User: The target is the bacterial translational regulator CsrA: MLVLSRQKDESIIIGDDVEVTIVDVRGDKVRLGITAPRSISVHRKEVYEAIQKEKQQKVKGASTNNG

The starting minibinder is: SKRAFMNAIKLLMAGLVRLYLKIEEAPDDIDALELTISRLENTERRLDRVGKAIEAMDDEDLDDLMDDAYDLRDLAAYYISLAKDLVAEAKANQ

The predicted pose of the binder on its target:
């Protein structure tokens, strides 16, 4: 696991095309700005998990139509 | 109330997830994309109103909920930008 120290307004680069910037630092929150090309999806983790759950439920719903 | 705001945000997030999936399912269908953009714009407005309603309560116990509403509003705007780029790309390929 790589660990980096970044101040407000500093960033990290992931590959050639993804930049993550520290927009604000508060006591219990860090605000992040993410720049990425359209081909790389970006979501909050709980939104991503809901997307994956919805995809799996569509598959399960199709299977249960025969039950 | 806090429960009412939580329920509104949960419902709007579920709608946002389904609209994102419509973009992913038909990324070259201009008519479907334009309908999805319209519904995302409505979702963005509703999340903005919810966030502003929470902010007006001026209750720091609700700050995380306010942040959730505004973050989801901004995610809706981001999805709108993705869909508009796909419309432009699909039109260029006609």
């Amino acid at each position: 696991m790589l660990v980096l120290s970044r101040q407000k307004d500093e960033s990290i680069i992931i590959g050639d095309d993804v930049e993550v910037t520290i927009v604000d630092v508060r006591g219990d929150k860090v605000r992040l700005g993410i720049t990425a090309p359209r081909s790389i999806s970006v979501h909050r983790k709980e939104v991503y998990e809901a997307i994956q759950k919805e995809k799996q439920q569509k598959v399960k719903g199709a299977s249960t139509n025969n039950g | 109330s806090k429960r009412a705001f939580m329920n509104a945000i949960k419902l709007l997030m579920a709608g946002l997830v389904r609209l994102y999936l419509k973009i992913e399912e038909a990324p070259d269908d201009i008519d479907a994309l334009e309908l999805t953009i319209s519904r995302l714009e409505n979702t963005e407005r509703r999340l903005d109103r919810v966030g502003k309603a929470i902010e007006a309560m001026d209750d720091e116990d609700l700050d995380d909920l306010m942040d959730d509403a505004y973050d989801l509003r901004d995610l809706a705007a981001y999805y709108i930008s993705l869909a508009k780029d796909l419309v432009a790309e699909a039109k260029a390929n006609q």

Every structure and every effect on binding discussed here is a computed prediction, not a measurement.

The first design carries Y20M, D68W and D71K. Binder Tyr20 rests against target His43 and Ile51, Asp68 forms a salt bridge with target Arg44, and Asp71 grazes that arginine. What happens?

Model: The mutations are expected to reduce affinity sharply, so the starting design remains the reference. The binder cannot be placed reliably, leaving the new contacts unknown. Losing an aromatic ring could matter, as could replacing the acids near Arg44 with a bulky group and a positive charge.

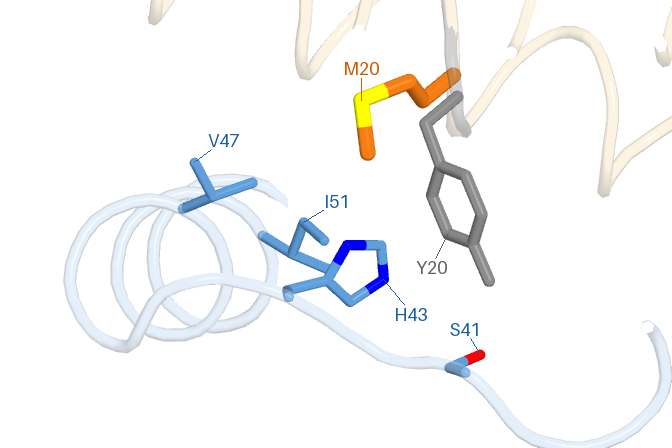
Y20M near target His43, Val47 and Ile51, with the old side chain gray, the new one orange and target residues blue. Throughout, dashed lines are the polar contacts of just the one model drawn; some don't hold up in repeat predictions, and the text doesn't count them.

User: What about M13V, V17T and Y20I? In the binder's first helix, Met13 contacts target Val47, Val17 contacts Ala50 and Ile51, and Tyr20 contacts His43 and Ile51.

Model: The calculation disfavors this design and finds no trustworthy binding position. Shorter side chains and an added hydroxyl may cover the target's hydrophobic patch less well.

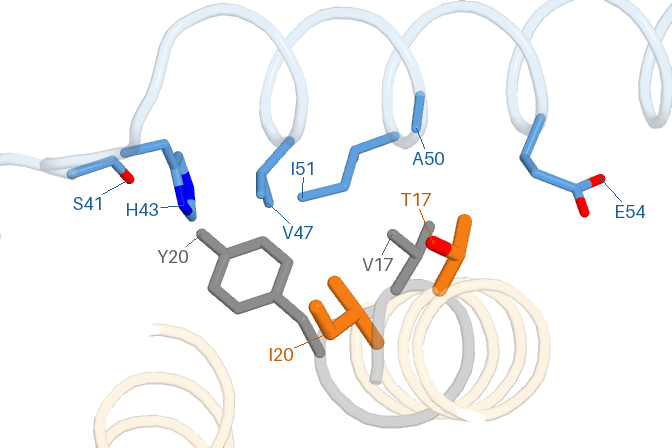
V17T and Y20I with target His43, Val47, Ala50, Ile51 and Glu54.

User: And L21I with D68N? Binder Leu21 lies against target Glu54 and Lys55, while Asp68 pairs with Arg44.

Model: This pair is expected to enhance affinity and becomes the reference. Ile21 contacts target Ile51 and Glu54, and Asn68 hydrogen-bonds to Arg44. Either the shift toward a hydrophobic partner or the neutral hydrogen bond could be responsible.

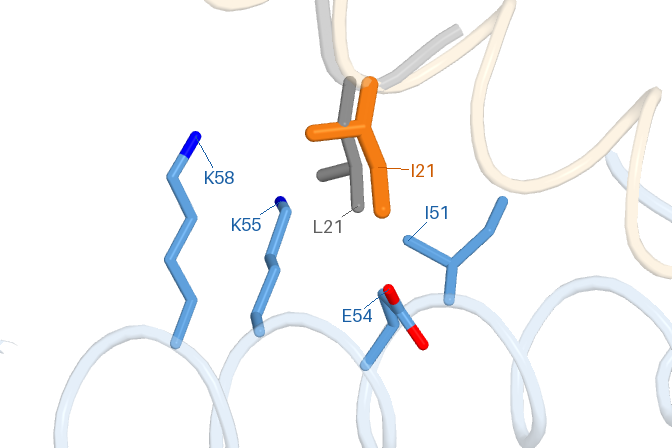
L21I with target Ile51, Glu54, Lys55 and Lys58.

User: Next come I21L and L75E. Binder Ile21 sits on target Ile51 and Glu54, and Leu75, in the third helix, sits on Val47.

Model: The combination is computed to be favorable, making it the new reference. Leu21 returns to target Glu54 and Lys55. Glu75 keeps the Val47 contact, lies along Arg44 and hydrogen-bonds to its backbone, while binder Asp71 also settles against Arg44. Since position 21 merely reverts, the glutamate's polar anchoring is the likelier explanation, though it is not tested alone.

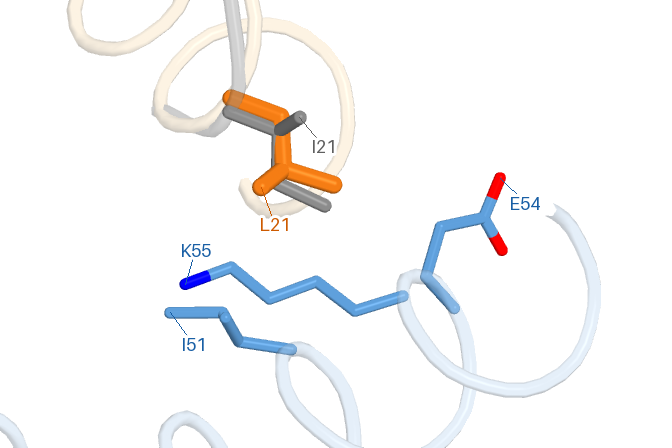
I21L with target Ile51, Glu54 and Lys55.

User: How do R18Y, D64N and E75R fare? Binder Arg18 brushes target Glu54, Asp64 pairs with Lys29 but lies near the like-charged Asp28, and Glu75 holds Arg44 and Val47.

Model: They are predicted to be very harmful, and the reference stays. No dependable arrangement of the complex emerges. An arginine facing target Arg44 would plausibly be repelled, and Asn64 cannot form a salt bridge with Lys29.

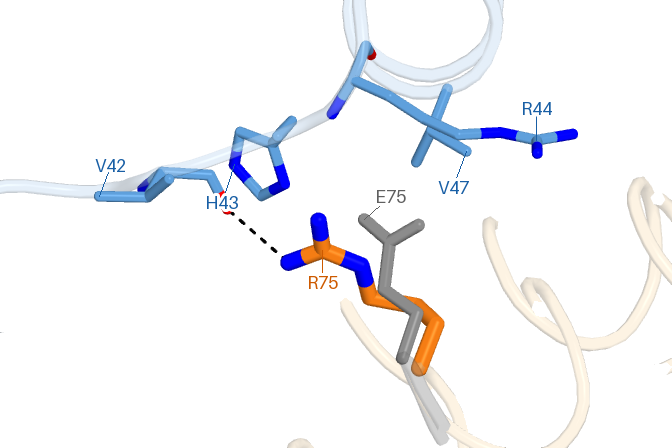
E75R with target Val42, His43, Arg44 and Val47.

User: What of K22R and D63E? Binder Lys22 has no persistent target contact, and Asp63 only skims target Lys29.

Model: Predicted affinity is essentially unchanged, and neither is kept. Arg22 has no lasting partner either, and Glu63 just reaches target Arg26 and Lys29. Both preserve charge at the margins, which probably explains the indifference.

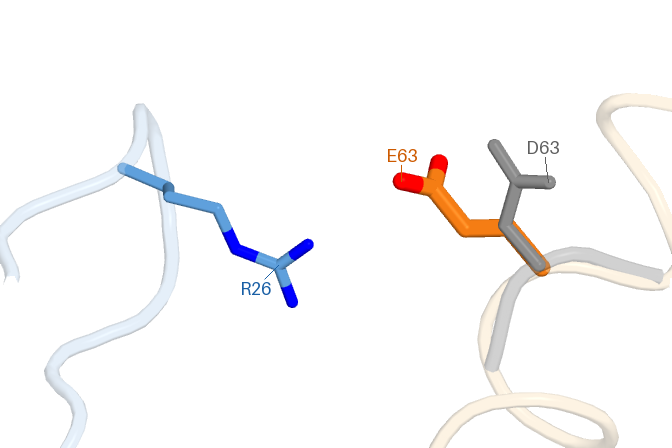
D63E with target Arg26.

User: Consider Y20A, Y79L and L86K. Binder Tyr20 contacts target His43 and Ile51, Tyr79 leans on His43 and hydrogen-bonds to it, and Leu86 lies against Arg38.

Model: The calculation strongly disfavors them. Ala20 retains only target Ile51, Leu79 hardly reaches His43, and Lys86 has no stable contact. Binder Glu75 also loses its hydrogen bond to the Arg44 backbone. Removing both rings from around His43 is a likely cause, and lysine may be unwelcome near Arg38.

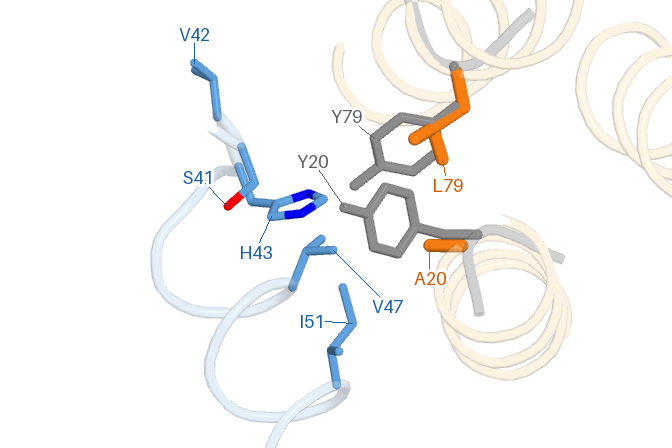
Y20A and Y79L with target Ser41, Val42, His43, Val47 and Ile51.

User: And L72W with Y79V? Binder Leu72 lightly touches target Arg44 and Val47, and Tyr79 engages His43.

Model: A large drop in affinity is expected, with the binder's placement too uncertain to read contacts from. Valine lacks tyrosine's reach and hydroxyl, while tryptophan might crowd the interface.

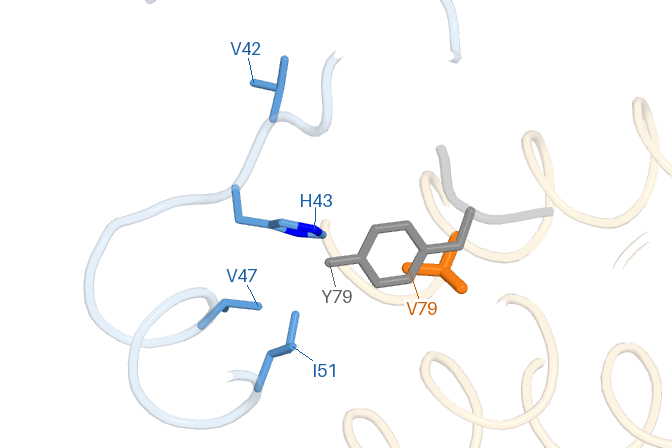
Y79V with target Val42, His43, Val47 and Ile51.

User: What about N68T and D85R? Binder Asn68 hydrogen-bonds to target Arg44, and Asp85 grazes Arg38.

Model: They are predicted to be harmless but bring no gain, so the reference holds. Thr68 only brushes target Arg44, and Arg85 finds no regular partner. Binder Asp71 and Glu75 no longer lie snugly against Arg44, but Asp71 gains a salt bridge to it, which may compensate.

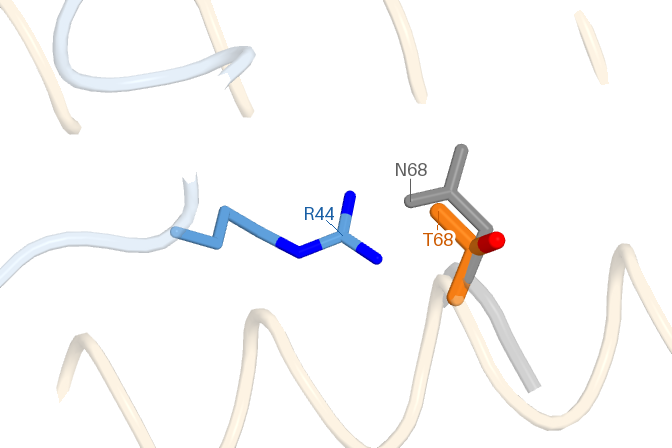
N68T with target Arg44.

User: Now take Y20D, L72T and L86I. Binder Tyr20 covers target His43 and Ile51, Leu72 skims Arg44 and Val47, and Leu86 rests on Arg38.

Model: This set is computed to be highly unfavorable. Asp20 scarcely meets its target neighbors, Ile86 slips off Arg38, and binder Met13 loses Val47. Thr72 gains a hydrogen bond to target Arg44 and Glu75 a salt bridge, but these apparently cannot offset the lost hydrophobic cover.

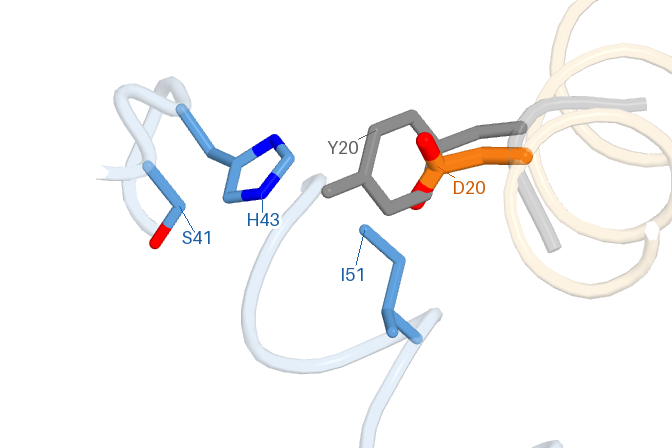
Y20D with target Ser41, His43 and Ile51.

User: How about L16Y, K22R and L82I? Binder Leu16 and Lys22 make no consistent target contact, while Leu82 lies against target Arg38.

Model: The calculation favors this design, which becomes the reference. Tyr16 reaches target Val47, Ile82 stays on Arg38, and Arg22 remains unengaged. Binder Val17 adds contact with target Glu54, and Asp71 and Glu75 both form salt bridges with Arg44. Glu75 gives up Val47, and Tyr79 loses its hydrogen bond to His43. The larger ring at 16 may fill unused space, though the credit cannot be assigned to it alone.

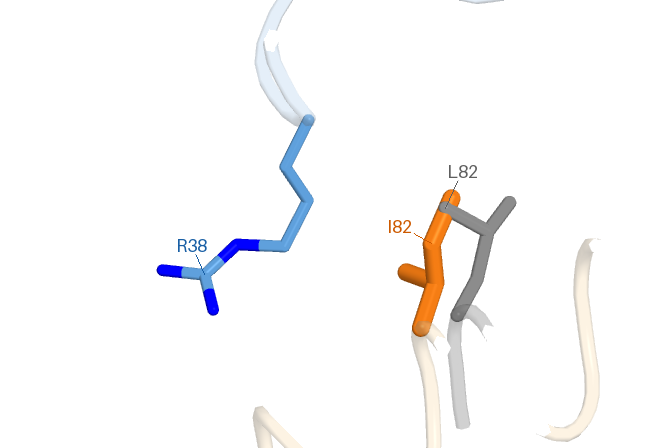
L82I with target Arg38.

User: What do Y20A and Y79L do in this background? Binder Tyr20 contacts target His43 and Ile51, and Tyr79 lies on His43 while hydrogen-bonding to the Val42 backbone.

Model: They are expected to reduce affinity greatly. Ala20 only grazes target Ile51, and Leu79 has no steady contact, although binder Glu25 and Asp85 move against target Lys58 and Arg38. With Leu86 intact this time, losing the tyrosines is enough for the predicted penalty, probably because His43 is left uncovered.

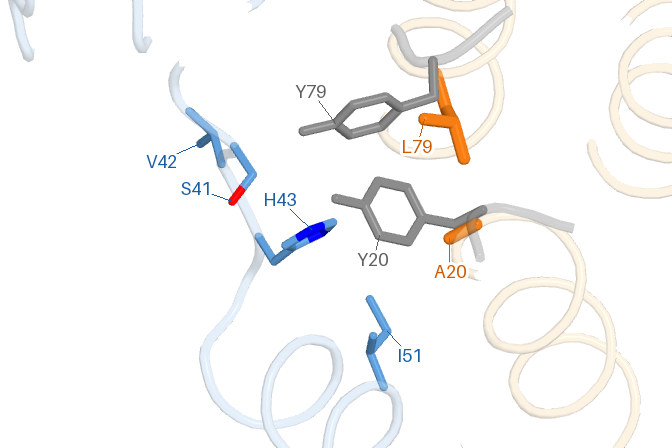
Y20A and Y79L with target Ser41, Val42, His43 and Ile51.

User: Next are L21F, E24Q and E75M. Binder Leu21 contacts target Ile51, Glu54 and Lys55, and Glu24 pairs with Lys55. Glu75 holds Arg44 by packing, a salt bridge and a backbone hydrogen bond.

Model: The prediction is that they are very harmful. Phe21 extends its contacts to target Lys58, Met75 lies against His43, Arg44 and Val47, and binder Tyr16 gains packing and a hydrogen bond with His43. Gln24, however, disengages. The extra packing seems a poor trade for the charge pairing with Lys55 and Arg44.

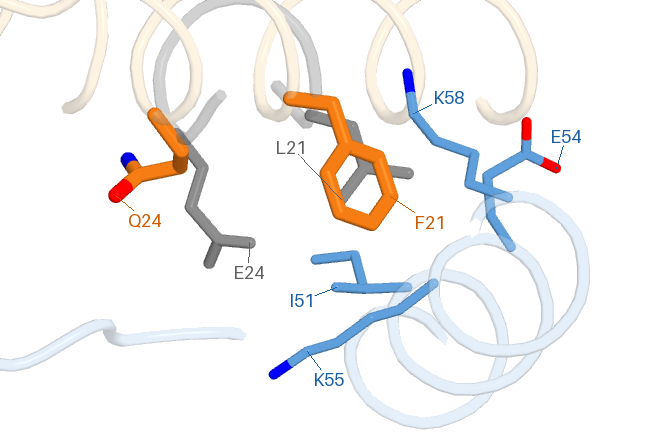
L21F and E24Q with target Ile51, Glu54, Lys55 and Lys58.

User: And D63E with D71N? Binder Asp63 brushes target Lys29, and Asp71 lies against Arg44 in a salt bridge.

Model: The computed effect is neutral, so the reference is unchanged. Glu63 still only brushes target Lys29, and Asn71 keeps the packing on Arg44 without the salt bridge. That charge may be dispensable while binder Glu75 is available to the same arginine.

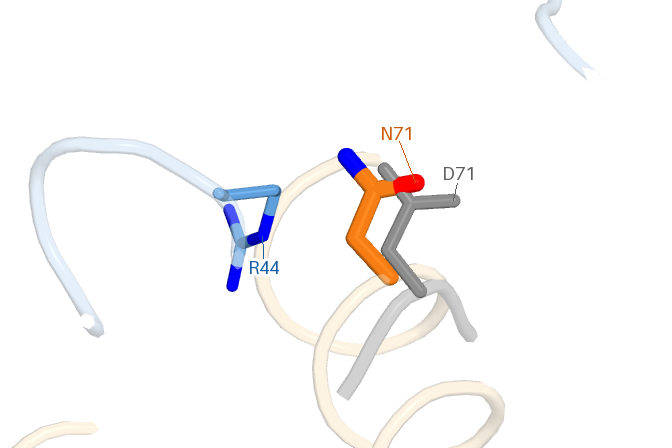
D71N with target Arg44.

User: What about E25Q, D71P and L72K? Binder Glu25 pairs with target Lys58, Asp71 pairs with Arg44, and Leu72 skims Arg44 and Val47.

Model: These are strongly disfavored by the calculation. Gln25 makes only glancing contact with target Lys58, as do Pro71 and Lys72 with Arg44. Binder Met13 and Tyr16 lose Val47, and Asp64 loses its salt bridge to Lys29. Such scattered losses suggest that proline distorts the third helix, though lysine beside Arg44 could contribute.

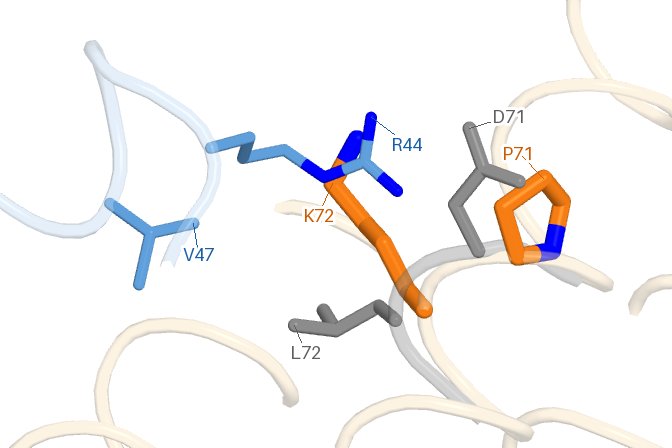
D71P and L72K with target Arg44 and Val47.

User: Consider L21I, D63E and D85Q. Binder Leu21 rests on target Ile51, Glu54 and Lys55, while Asp63 and Asp85 just reach Lys29 and Arg38, respectively.

Model: Together they are predicted to be helpful and give a new reference. Ile21 keeps the same target partners, Gln85 remains marginal, and Glu63 forms a salt bridge with Arg26. Binder Arg18 also settles against target Glu54. The new salt bridge may help, but earlier designs containing D63E neither formed it nor improved, so its value seems to depend on context.

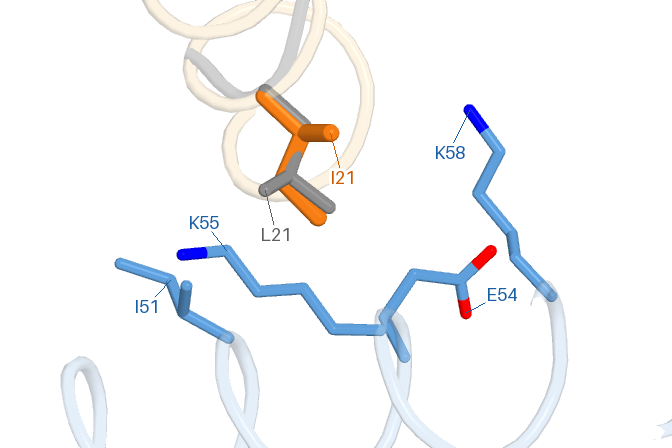
L21I with target Ile51, Glu54, Lys55 and Lys58.

User: How do V17Y and E75L fare? Binder Val17 contacts target Ala50, Ile51 and Glu54, and Glu75 lies along Arg44 in a salt bridge.

Model: Affinity is expected to fall steeply. Tyr17 keeps valine's partners, but Leu75 contacts target His43 instead of Arg44, and binder Asp71 loses its packing on that arginine. Binder Tyr16 gains packing and a hydrogen bond with His43. The weakened hold on Arg44 is a plausible cause, though the bulk of Tyr17 may also matter.

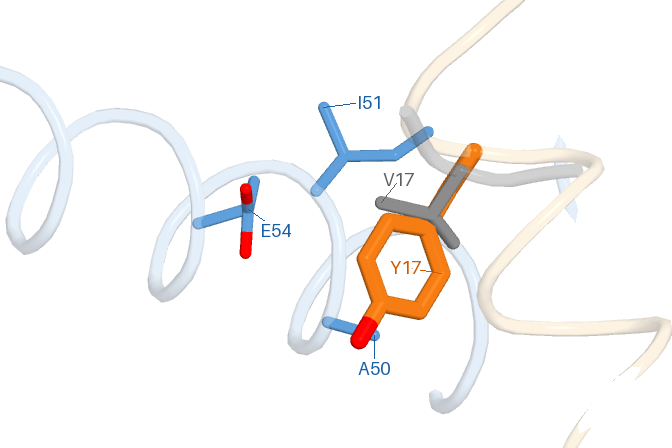
V17Y with target Ala50, Ile51 and Glu54.

User: And E25R with D67N? Binder Glu25 pairs with target Lys58, and Asp67 bridges Arg26 and Lys29.

Model: The pair is computed to be unfavorable. Arg25 only grazes target Lys55 and Lys58, and Asn67 hardly touches Lys29. Both mutations remove an acid facing basic residues, so lost charge complementarity probably explains it.

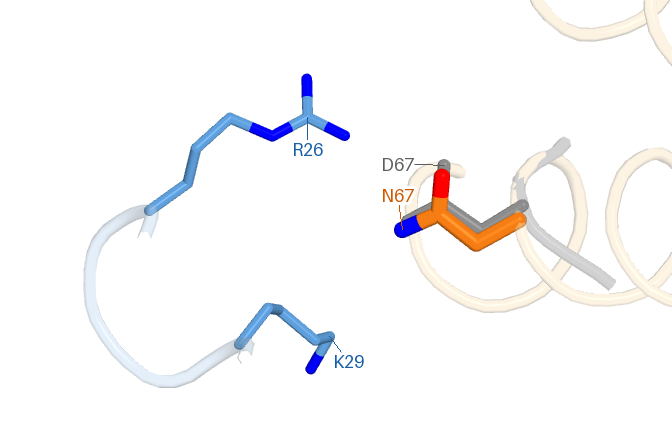
D67N with target Arg26 and Lys29.

User: What about E63A and E75I? Binder Glu63 pairs with target Arg26, and Glu75 with Arg44.

Model: The calculation disfavors them heavily, and the reference stands. Ala63 merely skims target Lys29, and Ile75 skims Val42 and His43. Binder Arg18 also loses a salt bridge with target Glu54. Neither replacement can pair with an arginine, which likely loosens the third helix's hold.

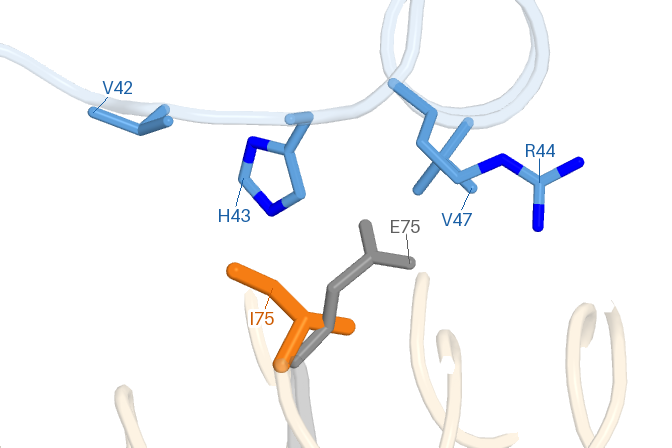
E75I with target Val42, His43, Arg44 and Val47.

User: Which design is best overall, and what does this target want?

Model: The best carries L16Y, L21I, K22R, D63E, D68N, L75E, L82I and D85Q. It is computed to be far more favorable than the start, with a confidently predicted interface.

Its sequence is: SKRAFMNAIKLLMAGYVRLYIRIEEAPDDIDALELTISRLENTERRLDRVGKAIEAMDDEDLEDLMDNAYDLRDEAAYYISIAKQLVAEAKANQ

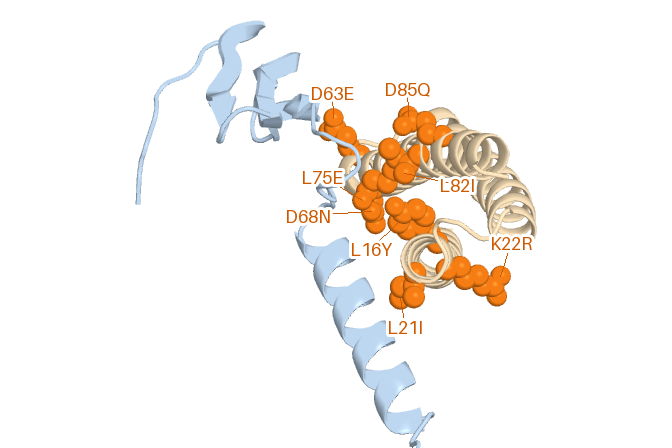
The final complex, with the target pale blue, the binder pale orange and the side chains that differ from the start as orange spheres.

The predictions favor a hydrophobic center bordered by acids. Binder Met13, Tyr16, Val17 and Ile21 cover target Val47, Ala50 and Ile51, with leucine also acceptable at 21. Tyr20 and Tyr79 flank target His43, and every design replacing either is disfavored. Binder Ile82 and Leu86 supply aliphatic contact with target Arg38.

Around this center, the predictions favor binder Glu75 at target Arg44, supported by Asn68 and Asp71, where some neutral polar replacements are tolerated. Binder Glu63, Asp64 and Asp67 meet target Arg26 and Lys29, Glu24 and Glu25 meet Lys55 and Lys58, and Glu89 meets Arg38. Binder Arg18 supplies the opposite charge for target Glu54, while positions 22 and 85 appear permissive.

Although these lessons come from combined mutations, the predictions argue against shrinking the tyrosines at 20 and 79, trading Glu75 for a hydrophobic residue, placing positive charges opposite target Arg44 or Lys58, and putting proline in the third helix.